User: How does this starting design sit on its target, a bacterial Cupin 2 conserved barrel domain-containing protein?

Target: MSAHMSVFAPRTYKKGHRHGPGRAILIPKGEGYSLMWKEGEEKVVVRWQEGSMFVPPNRWFHQHFNVGAEPARYLAIHPPIQLNGYTEKVVNKNDQVEYVDEDPSIRAMFESELGQRGLKTLMPDEVYTDPDFAWR

Starting minibinder: QVKVVRLKPKTPKNRMLLEALRDVEAKHLKEMPGEDYGDLVLTKKEDELFAKLYKKLMKFMASGDDYFDYDFDLDD

Predicted complex (target, then binder):
Amino acid sequence: MSAHMSVFAPRTYKKGHRHGPGRAILIPKGEGYSLMWKEGEEKVVVRWQEGSMFVPPNRWFHQHFNVGAEPARYLAIHPPIQLNGYTEKVVNKNDQVEYVDEDPSIRAMFESELGQRGLKTLMPDEVYTDPDFAWR
Amino acid sequence: QVKVVRLKPKTPKNRMLLEALRDVEAKHLKEMPGEDYGDLVLTKKEDELFAKLYKKLMKFMASGDDYFDYDFDLDD
Repeated sequence: MSAHMSVFAPRTYKKGHRHGPGRAILIPKGEGYSLMWKEGEEKVVVRWQEGSMFVPPNRWFHQHFNVGAEPARYLAIHPPIQLNGYTEKVVNKNDQVEYVDEDPSIRAMFESELGQRGLKTLMPDEVYTDPDFAWR
Repeated sequence: QVKVVRLKPKTPKNRMLLEALRDVEAKHLKEMPGEDYGDLVLTKKEDELFAKLYKKLMKFMASGDDYFDYDFDLDD
């Protein structure tokens, strides 16, 4: 098996992207949601918390959102022999959604989810207006 | 149609699996180079754990069932 871990800072989210099938996501700690969609179709909301497990469908876009005040973490597992199917790097510009290009409803939902929890986003405003924005 | 499974702590098996996943994560978090992303170097036991979990999870995701019951046994 191959595995990797990702950590999401509180009240932030990473860019959406898509890749090949066969990756399972496990949430050992944190609270949040994911958006998953086939290009041009409605976004499915997948809510998760500690102990949640799910599998993004083959070549669907997916994007993960930390609505908690603490870091969220996920563990991705997959077979090593399916490198092109599950470990495909984002080398095609169309396989990643830049913050400046995303559907405005994505930001609106994230801020609404945080507002319901009495929290303010920690996403810098510049991510939505500067296509050259880099974290740090 | 994306199914989400939750390992609820109601059963001893689910509690054991959750503890095992948290132990693996905690160990590897200490070994990460301080980045917010890292590939894991799996031990033999971790590889066996993940292989069993992955097989059961993928079978469940392909099924019509909405309950995931995992018998966690590292002795196989």

Advisor: The binder's opening segment pairs backbones with the target around Met53, and its middle loop does so along target Ala3 to Val7. Its first helix lies by target Leu26 and Pro28, and its second covers a largely nonpolar surface including target Met1, Met53, Val55 and Ile77. All structures and binding effects here, however plausible, are computed rather than measured.

User: What is expected from mutating the binder's valine 4 to tryptophan, arginine 22 to alanine and leucine 42 to tryptophan?

Advisor: Binding is likely far weaker than at the start. Originally, Val4 touches target Val46, Leu42 touches target Met1 and Ala3, and Arg22 forms a salt bridge with target Glu50. The variant cannot be placed reliably, so crowding by the tryptophans is only a guess.

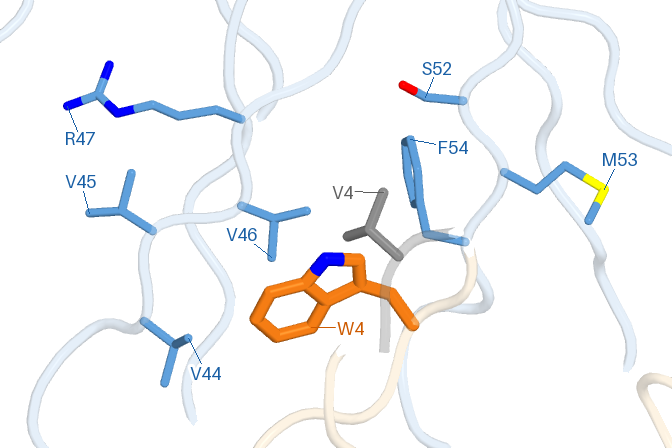
Valine 4 to tryptophan near target Val46, with the old side chain gray, the new one orange and target residues blue. The close-ups each come from a single predicted structure, whose polar contacts are dashed; the discussion ignores those that don't recur across predictions.

User: True or false: leucine 17 to phenylalanine, glutamate 25 to methionine and tyrosine 37 to glutamate make it bind less tightly.

Advisor: False; it is predicted to bind more tightly. Met25 gives up a salt bridge with target Arg73 and nestles against nonpolar target Leu26, Pro28 and Leu75. Position 37 leaves target His4 for Ser6 and Val7, and its new negative charge pairs with target Lys14. Position 17 stays off the interface. No mutation earns sole credit, and all three carry forward.

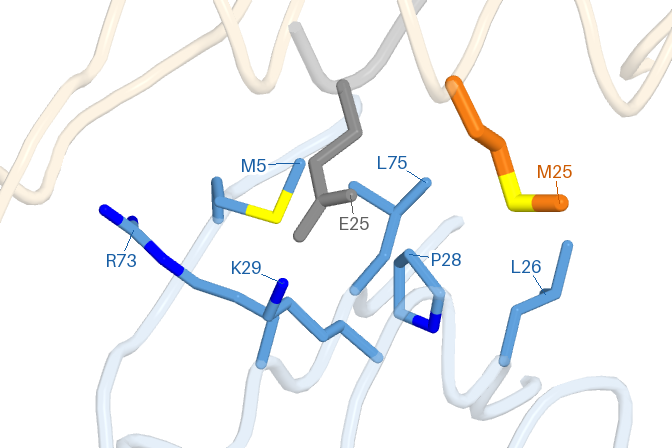
Glutamate 25 to methionine near target Leu26, Pro28, Arg73 and Leu75.

User: True or false: phenylalanine 50 to leucine with alanine 51 to glutamate would cost some binding.

Advisor: False; predicted binding roughly matches the best design so far. Phe50 rests against target Met1, Leu75 and Ile77, whereas Leu50 only grazes that patch, so the ring seems dispensable. Position 51 still touches target Met1. Neither mutation is kept.

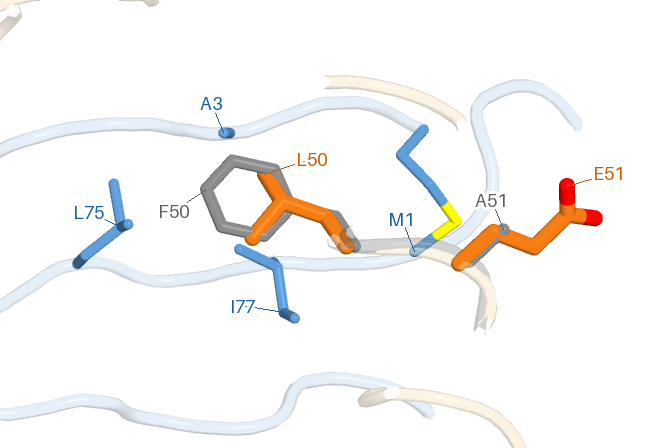
Phenylalanine 50 to leucine and alanine 51 to glutamate near target Met1 and Ile77.

User: Should arginine 6 to histidine, glutamate 35 to lysine and phenylalanine 50 to lysine be avoided?

Advisor: Together, yes; predicted binding drops sharply. His6 trades a hydrogen bond to target Glu50's backbone for one to target Ser52, Lys35 loses target Val7, and the binder shifts. Lys50 brings a charge beside target Ile77, probably a poor match for that oily patch.

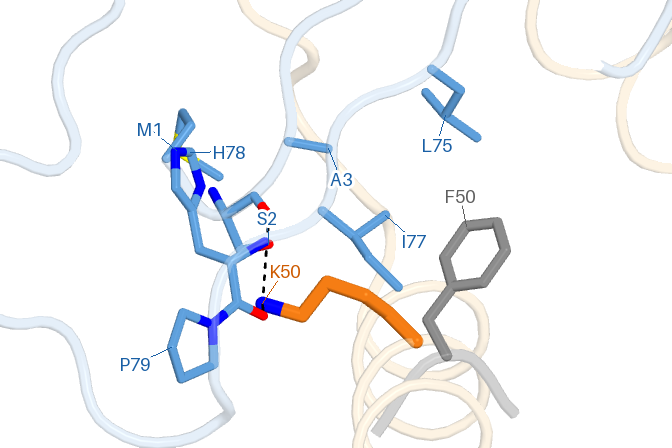
Phenylalanine 50 to lysine near target Met1, Ser2 and Ile77.

User: What is the outlook for glycine 38 to threonine with phenylalanine 68 to tyrosine?

Advisor: Binding is likely impaired relative to the best design so far. Thr38 keeps its backbone pairing with target Met5, but the binder's Met32 and Gly34 lose hydrogen bonds to target Arg73. The more polar Tyr68 leaves target Met53. Either change could be responsible.

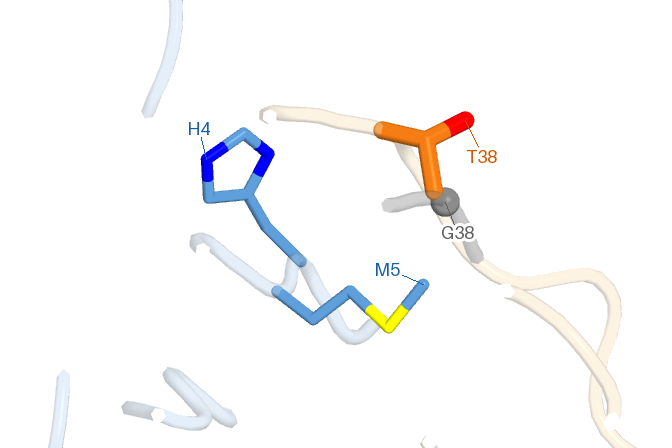
Glycine 38 to threonine near target His4 and Met5.

User: True or false: a variant with valine 4 to threonine, phenylalanine 50 to methionine and methionine 58 to glutamate binds less tightly.

Advisor: True, far less tightly in the prediction. Met58 covers target Gly22, Ala24 and Val55, while Glu58 loses them, plausibly because a carboxylate prefers water. Thr4 only brushes target Val46, and Met50 keeps target Met1 and Ile77 but not Leu75.

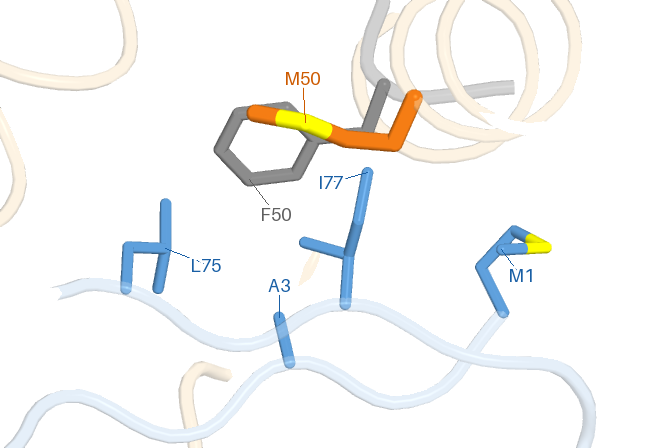
Phenylalanine 50 to methionine near target Met1, Leu75 and Ile77.

User: Would valine 5 to alanine with phenylalanine 50 to leucine cost binding?

Advisor: No, it is predicted to gain binding, and both mutations carry forward. Ala5 retains its backbone bond and contact with target Met53, while the binder's Val4 moves from target Val46 to Ser52. Leu50 again only skims its patch. Its earlier neutral showing hints that Ala5 helps, but it then had a different partner, and the contacts do not explain the gain.

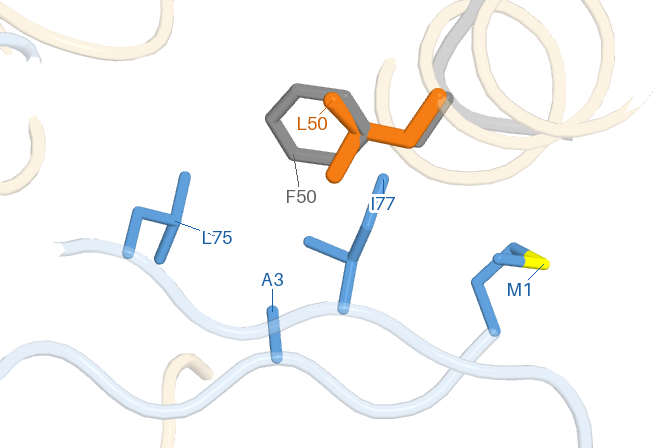
Phenylalanine 50 to leucine near target Met1, Ala3 and Ile77.

User: Is it wise to avoid glutamate 35 to alanine, aspartate 39 to serine and leucine 53 to phenylalanine?

Advisor: As a set, yes; modelled binding falls steeply. Position 35 stays peripheral, and Ser39 bonds to target His4 through its backbone rather than its side chain. Phe53 keeps target Leu26 and Met53 and adds Ile77, yet binder Leu57 loses target Val55, so the ring may fit awkwardly.

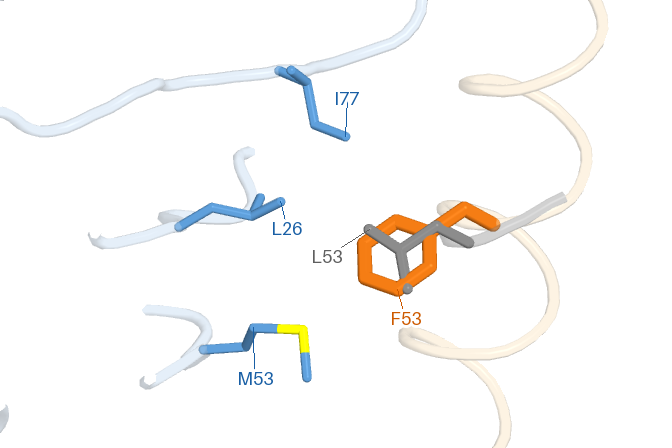
Leucine 53 to phenylalanine near target Leu26, Met53 and Ile77.

User: What is forecast for valine 2 to isoleucine, alanine 51 to glutamate and leucine 53 to alanine?

Advisor: Binding is likely much weaker than for the best design so far. Ile2 adds target Trp60 to its contacts, and Glu51 still meets target Met1. Ala53 no longer reaches target Leu26 or Met53, probably leaving a hydrophobic gap.

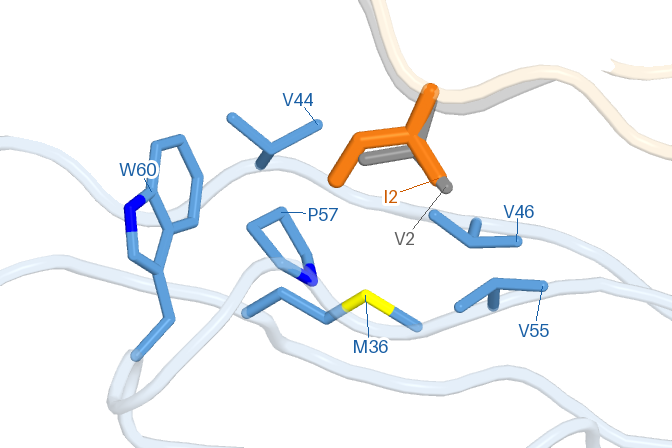
Valine 2 to isoleucine near target Met36, Val46, Pro57 and Trp60.

User: True or false: valine 2 to isoleucine, leucine 29 to methionine and leucine 53 to alanine loosen binding.

Advisor: True, by a wide predicted margin. Ile2 gains target Val44 and Trp60, and Met29 gains target Pro28, but Ala53 again loses its partners. That repeated loss casts suspicion on Ala53, although Ile2 is also in both variants.

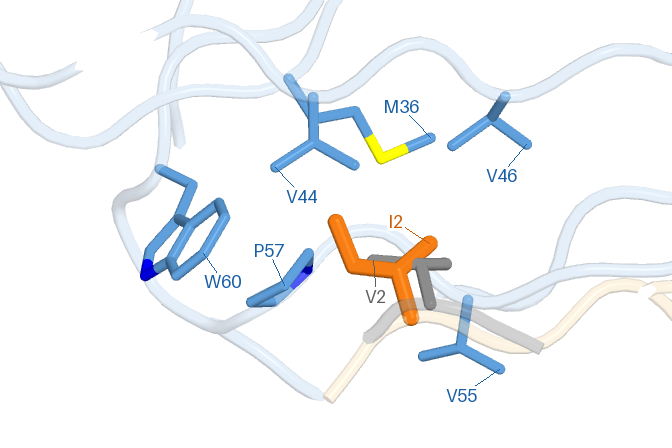
Valine 2 to isoleucine near target Val44, Val46 and Trp60.

User: Would leucine 21 to phenylalanine, aspartate 47 to tryptophan and leucine 53 to methionine sacrifice binding?

Advisor: Yes, much of it is predicted to go. Phe21 leans more firmly on target Leu26, while Met53 on the binder loses that residue. Trp47 spreads over target Met1 to Ala3 but forfeits the aspartate's hydrogen bond to the target Met1 backbone, which added bulk may not replace.

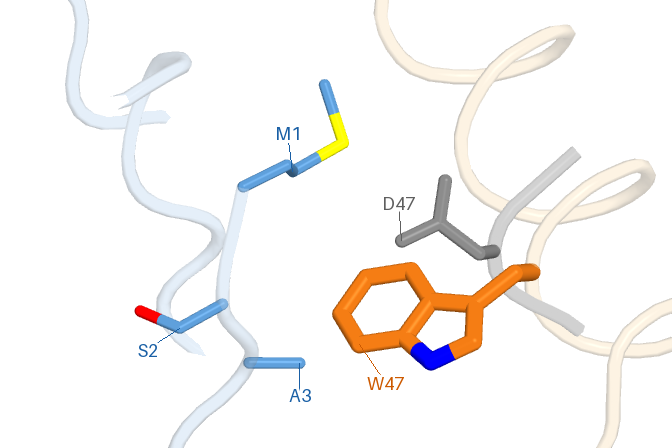
Aspartate 47 to tryptophan near target Met1, Ser2 and Ala3.

User: Should leucine 21 to phenylalanine, glutamate 37 to arginine and alanine 51 to glutamine be avoided?

Advisor: In combination, yes; computed binding drops heavily. Phe21 again meets target Leu26, and Gln51 stays against target Met1. Arg37 loses the salt bridge to target Lys14 and moves to target His4, as repulsion between positive charges would suggest.

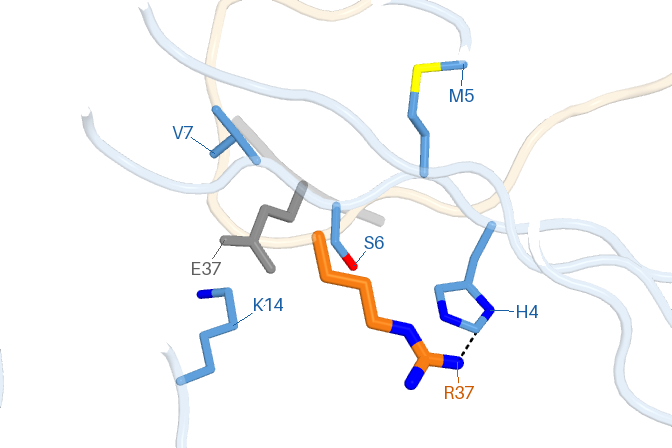
Glutamate 37 to arginine near target His4, Val7 and Lys14.

User: How should aspartate 47 to glutamate, leucine 50 to glutamine and leucine 57 to methionine fare?

Advisor: Binding is likely greatly impaired. Glu47 preserves the bond to target Met1, and Met57 adds target Phe54. Polar Gln50 sits against oily target Ile77, a possible mismatch, and the binder's Leu29 and Met32 lose target Arg73 and Met5 contacts respectively.

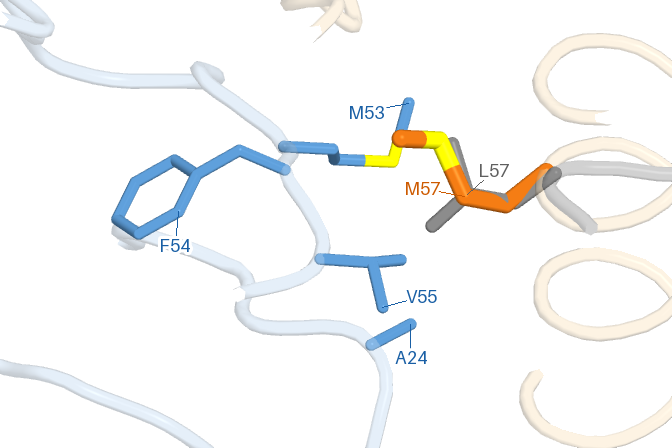
Leucine 57 to methionine near target Met53, Phe54 and Val55.

User: True or false: glutamine 1 to serine, glutamate 37 to alanine and phenylalanine 68 to leucine give a looser binder.

Advisor: True, predicted binding is weaker. Ser1 loses target Trp60, Ala37 cannot pair with target Lys14, and Leu68 loses target Met53. Each smaller side chain gives something up, so the cost may be shared.

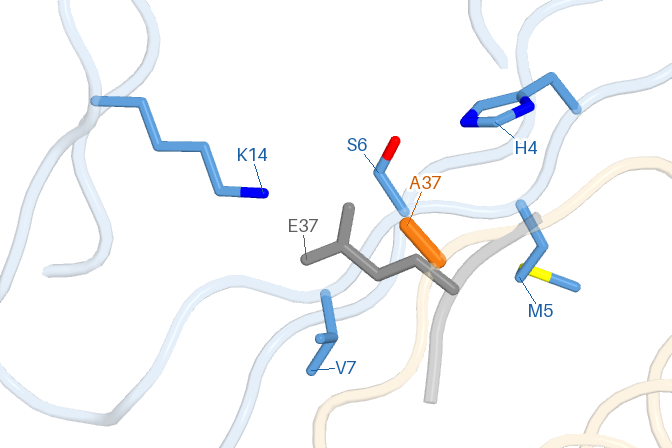
Glutamate 37 to alanine near target Ser6, Val7 and Lys14.

User: Does lysine 45 to glutamate with methionine 61 to isoleucine cost any binding?

Advisor: Yes, the expected loss is large. Ile61 keeps target Val55 but loses Phe54, perhaps lacking methionine's flexible reach, and binder Phe68 leaves target Met53. Position 45 makes no lasting contact either way, though its charge reversal could act indirectly.

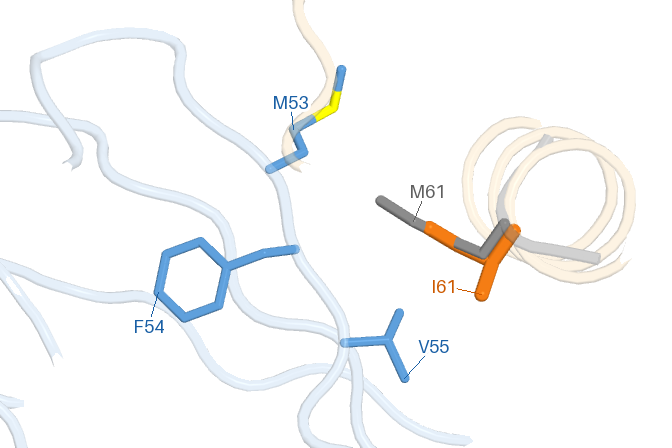
Methionine 61 to isoleucine near target Phe54 and Val55.

User: Are glycine 38 to valine, aspartate 39 to asparagine and leucine 53 to tryptophan mutations to avoid?

Advisor: Jointly, yes; predicted binding is far lower. Trp53 adds target Ala24 and Ile77, but Asn39 loses the hydrogen bond to target His4. Val38 keeps its backbone pairing, yet nearby bonds to target Arg73 vanish, as with Thr38, suggesting that branched side chains disturb this loop.

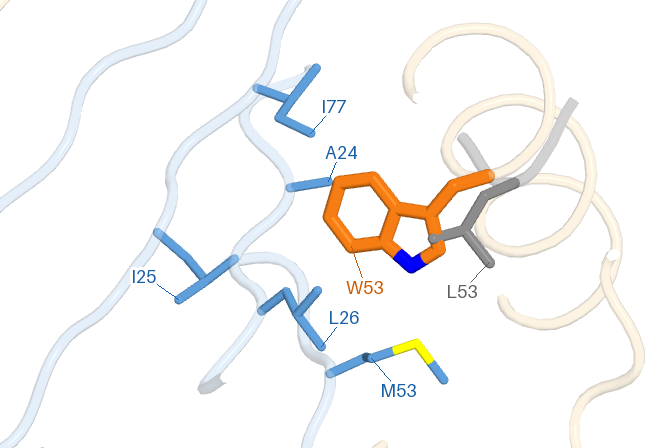
Leucine 53 to tryptophan near target Ala24, Leu26, Met53 and Ile77.

User: What is expected of aspartate 39 to glutamate with phenylalanine 68 to glutamate?

Advisor: Binding is likely reduced against the best design so far. Glu39 still bonds to target His4, while charged Glu68 abandons target Met53. Losing that hydrophobic contact is a plausible cause, consistent with the Tyr68 and Leu68 variants.

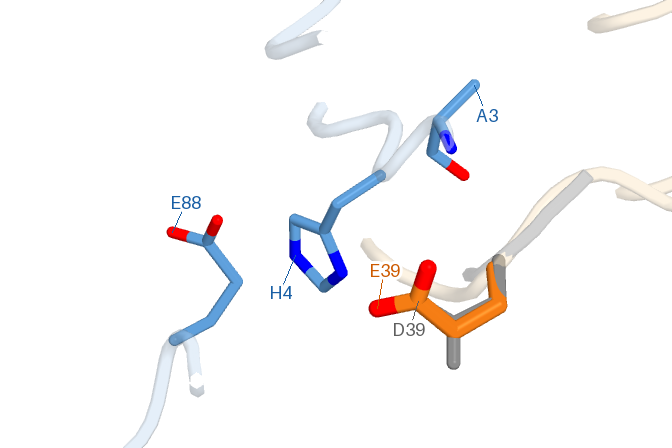
Aspartate 39 to glutamate near target Ala3, His4 and Glu88.

User: True or false: valine 2 to isoleucine with threonine 11 to serine weakens binding.

Advisor: True, it is modelled to bind less tightly. Ile2 again adds target Val44 and Trp60, and position 11 stays clear of the target. Binder Met25 loses target Pro28 and binder Leu29 loses target Arg73, so the extra bulk may nudge the binder, though Ser11 could also matter.

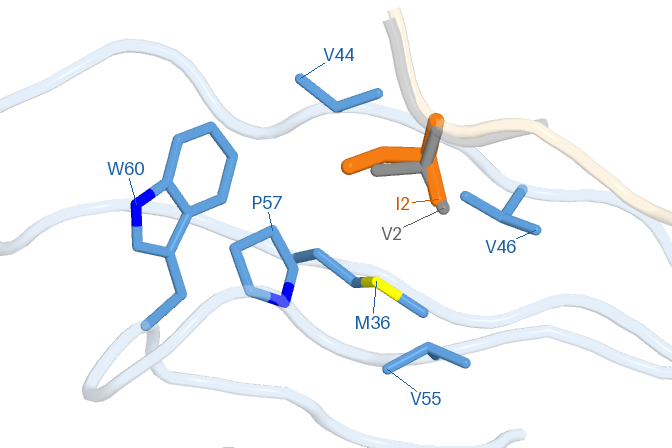
Valine 2 to isoleucine near target Met36, Val44 and Trp60.

User: Which design is best overall?

Advisor: The one combining valine 5 to alanine, leucine 17 to phenylalanine, glutamate 25 to methionine, tyrosine 37 to glutamate and phenylalanine 50 to leucine. It is predicted to bind far better than the start, with a confidently modelled interface.

Its sequence: QVKVARLKPKTPKNRMFLEALRDVMAKHLKEMPGEDEGDLVLTKKEDELLAKLYKKLMKFMASGDDYFDYDFDLDD

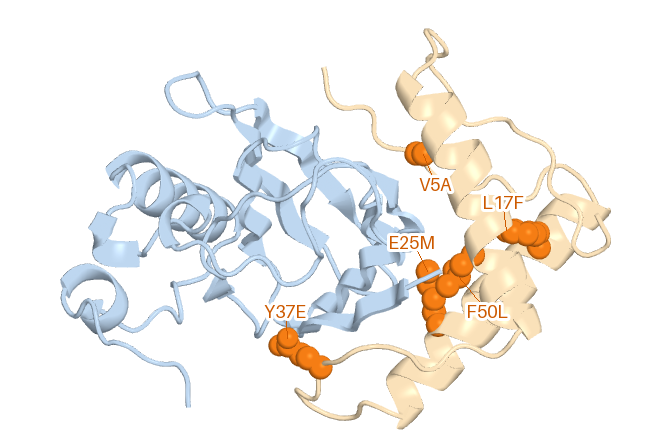
The whole final complex, target pale blue and binder pale orange, with side chains that differ from the start as orange spheres.

User: What does this target want from a binder?

Advisor: The predictions favor backbone pairing through binder Ala5, Gly38 and Leu40, with hydrophobic cover from Met25, Leu53, Leu57, Met58, Met61 and Phe68 across target Leu26 and Met53 to Val55. Binder Tyr54 contacts target Met1 and Ile77 to Pro79, but is never varied. Acidic side chains appear to suit binder positions 37, 39 and 47, facing target Lys14, His4 and the Met1 backbone.

Since mutations come in groups, the cautions are inferences. The predictions disfavor polar or charged residues at binder positions 50, 58 and 68, positive charge at 37, branching at 38, and shrinking or enlarging Leu53. Extra contacts alone, as with Ile2, do not ensure better predicted binding.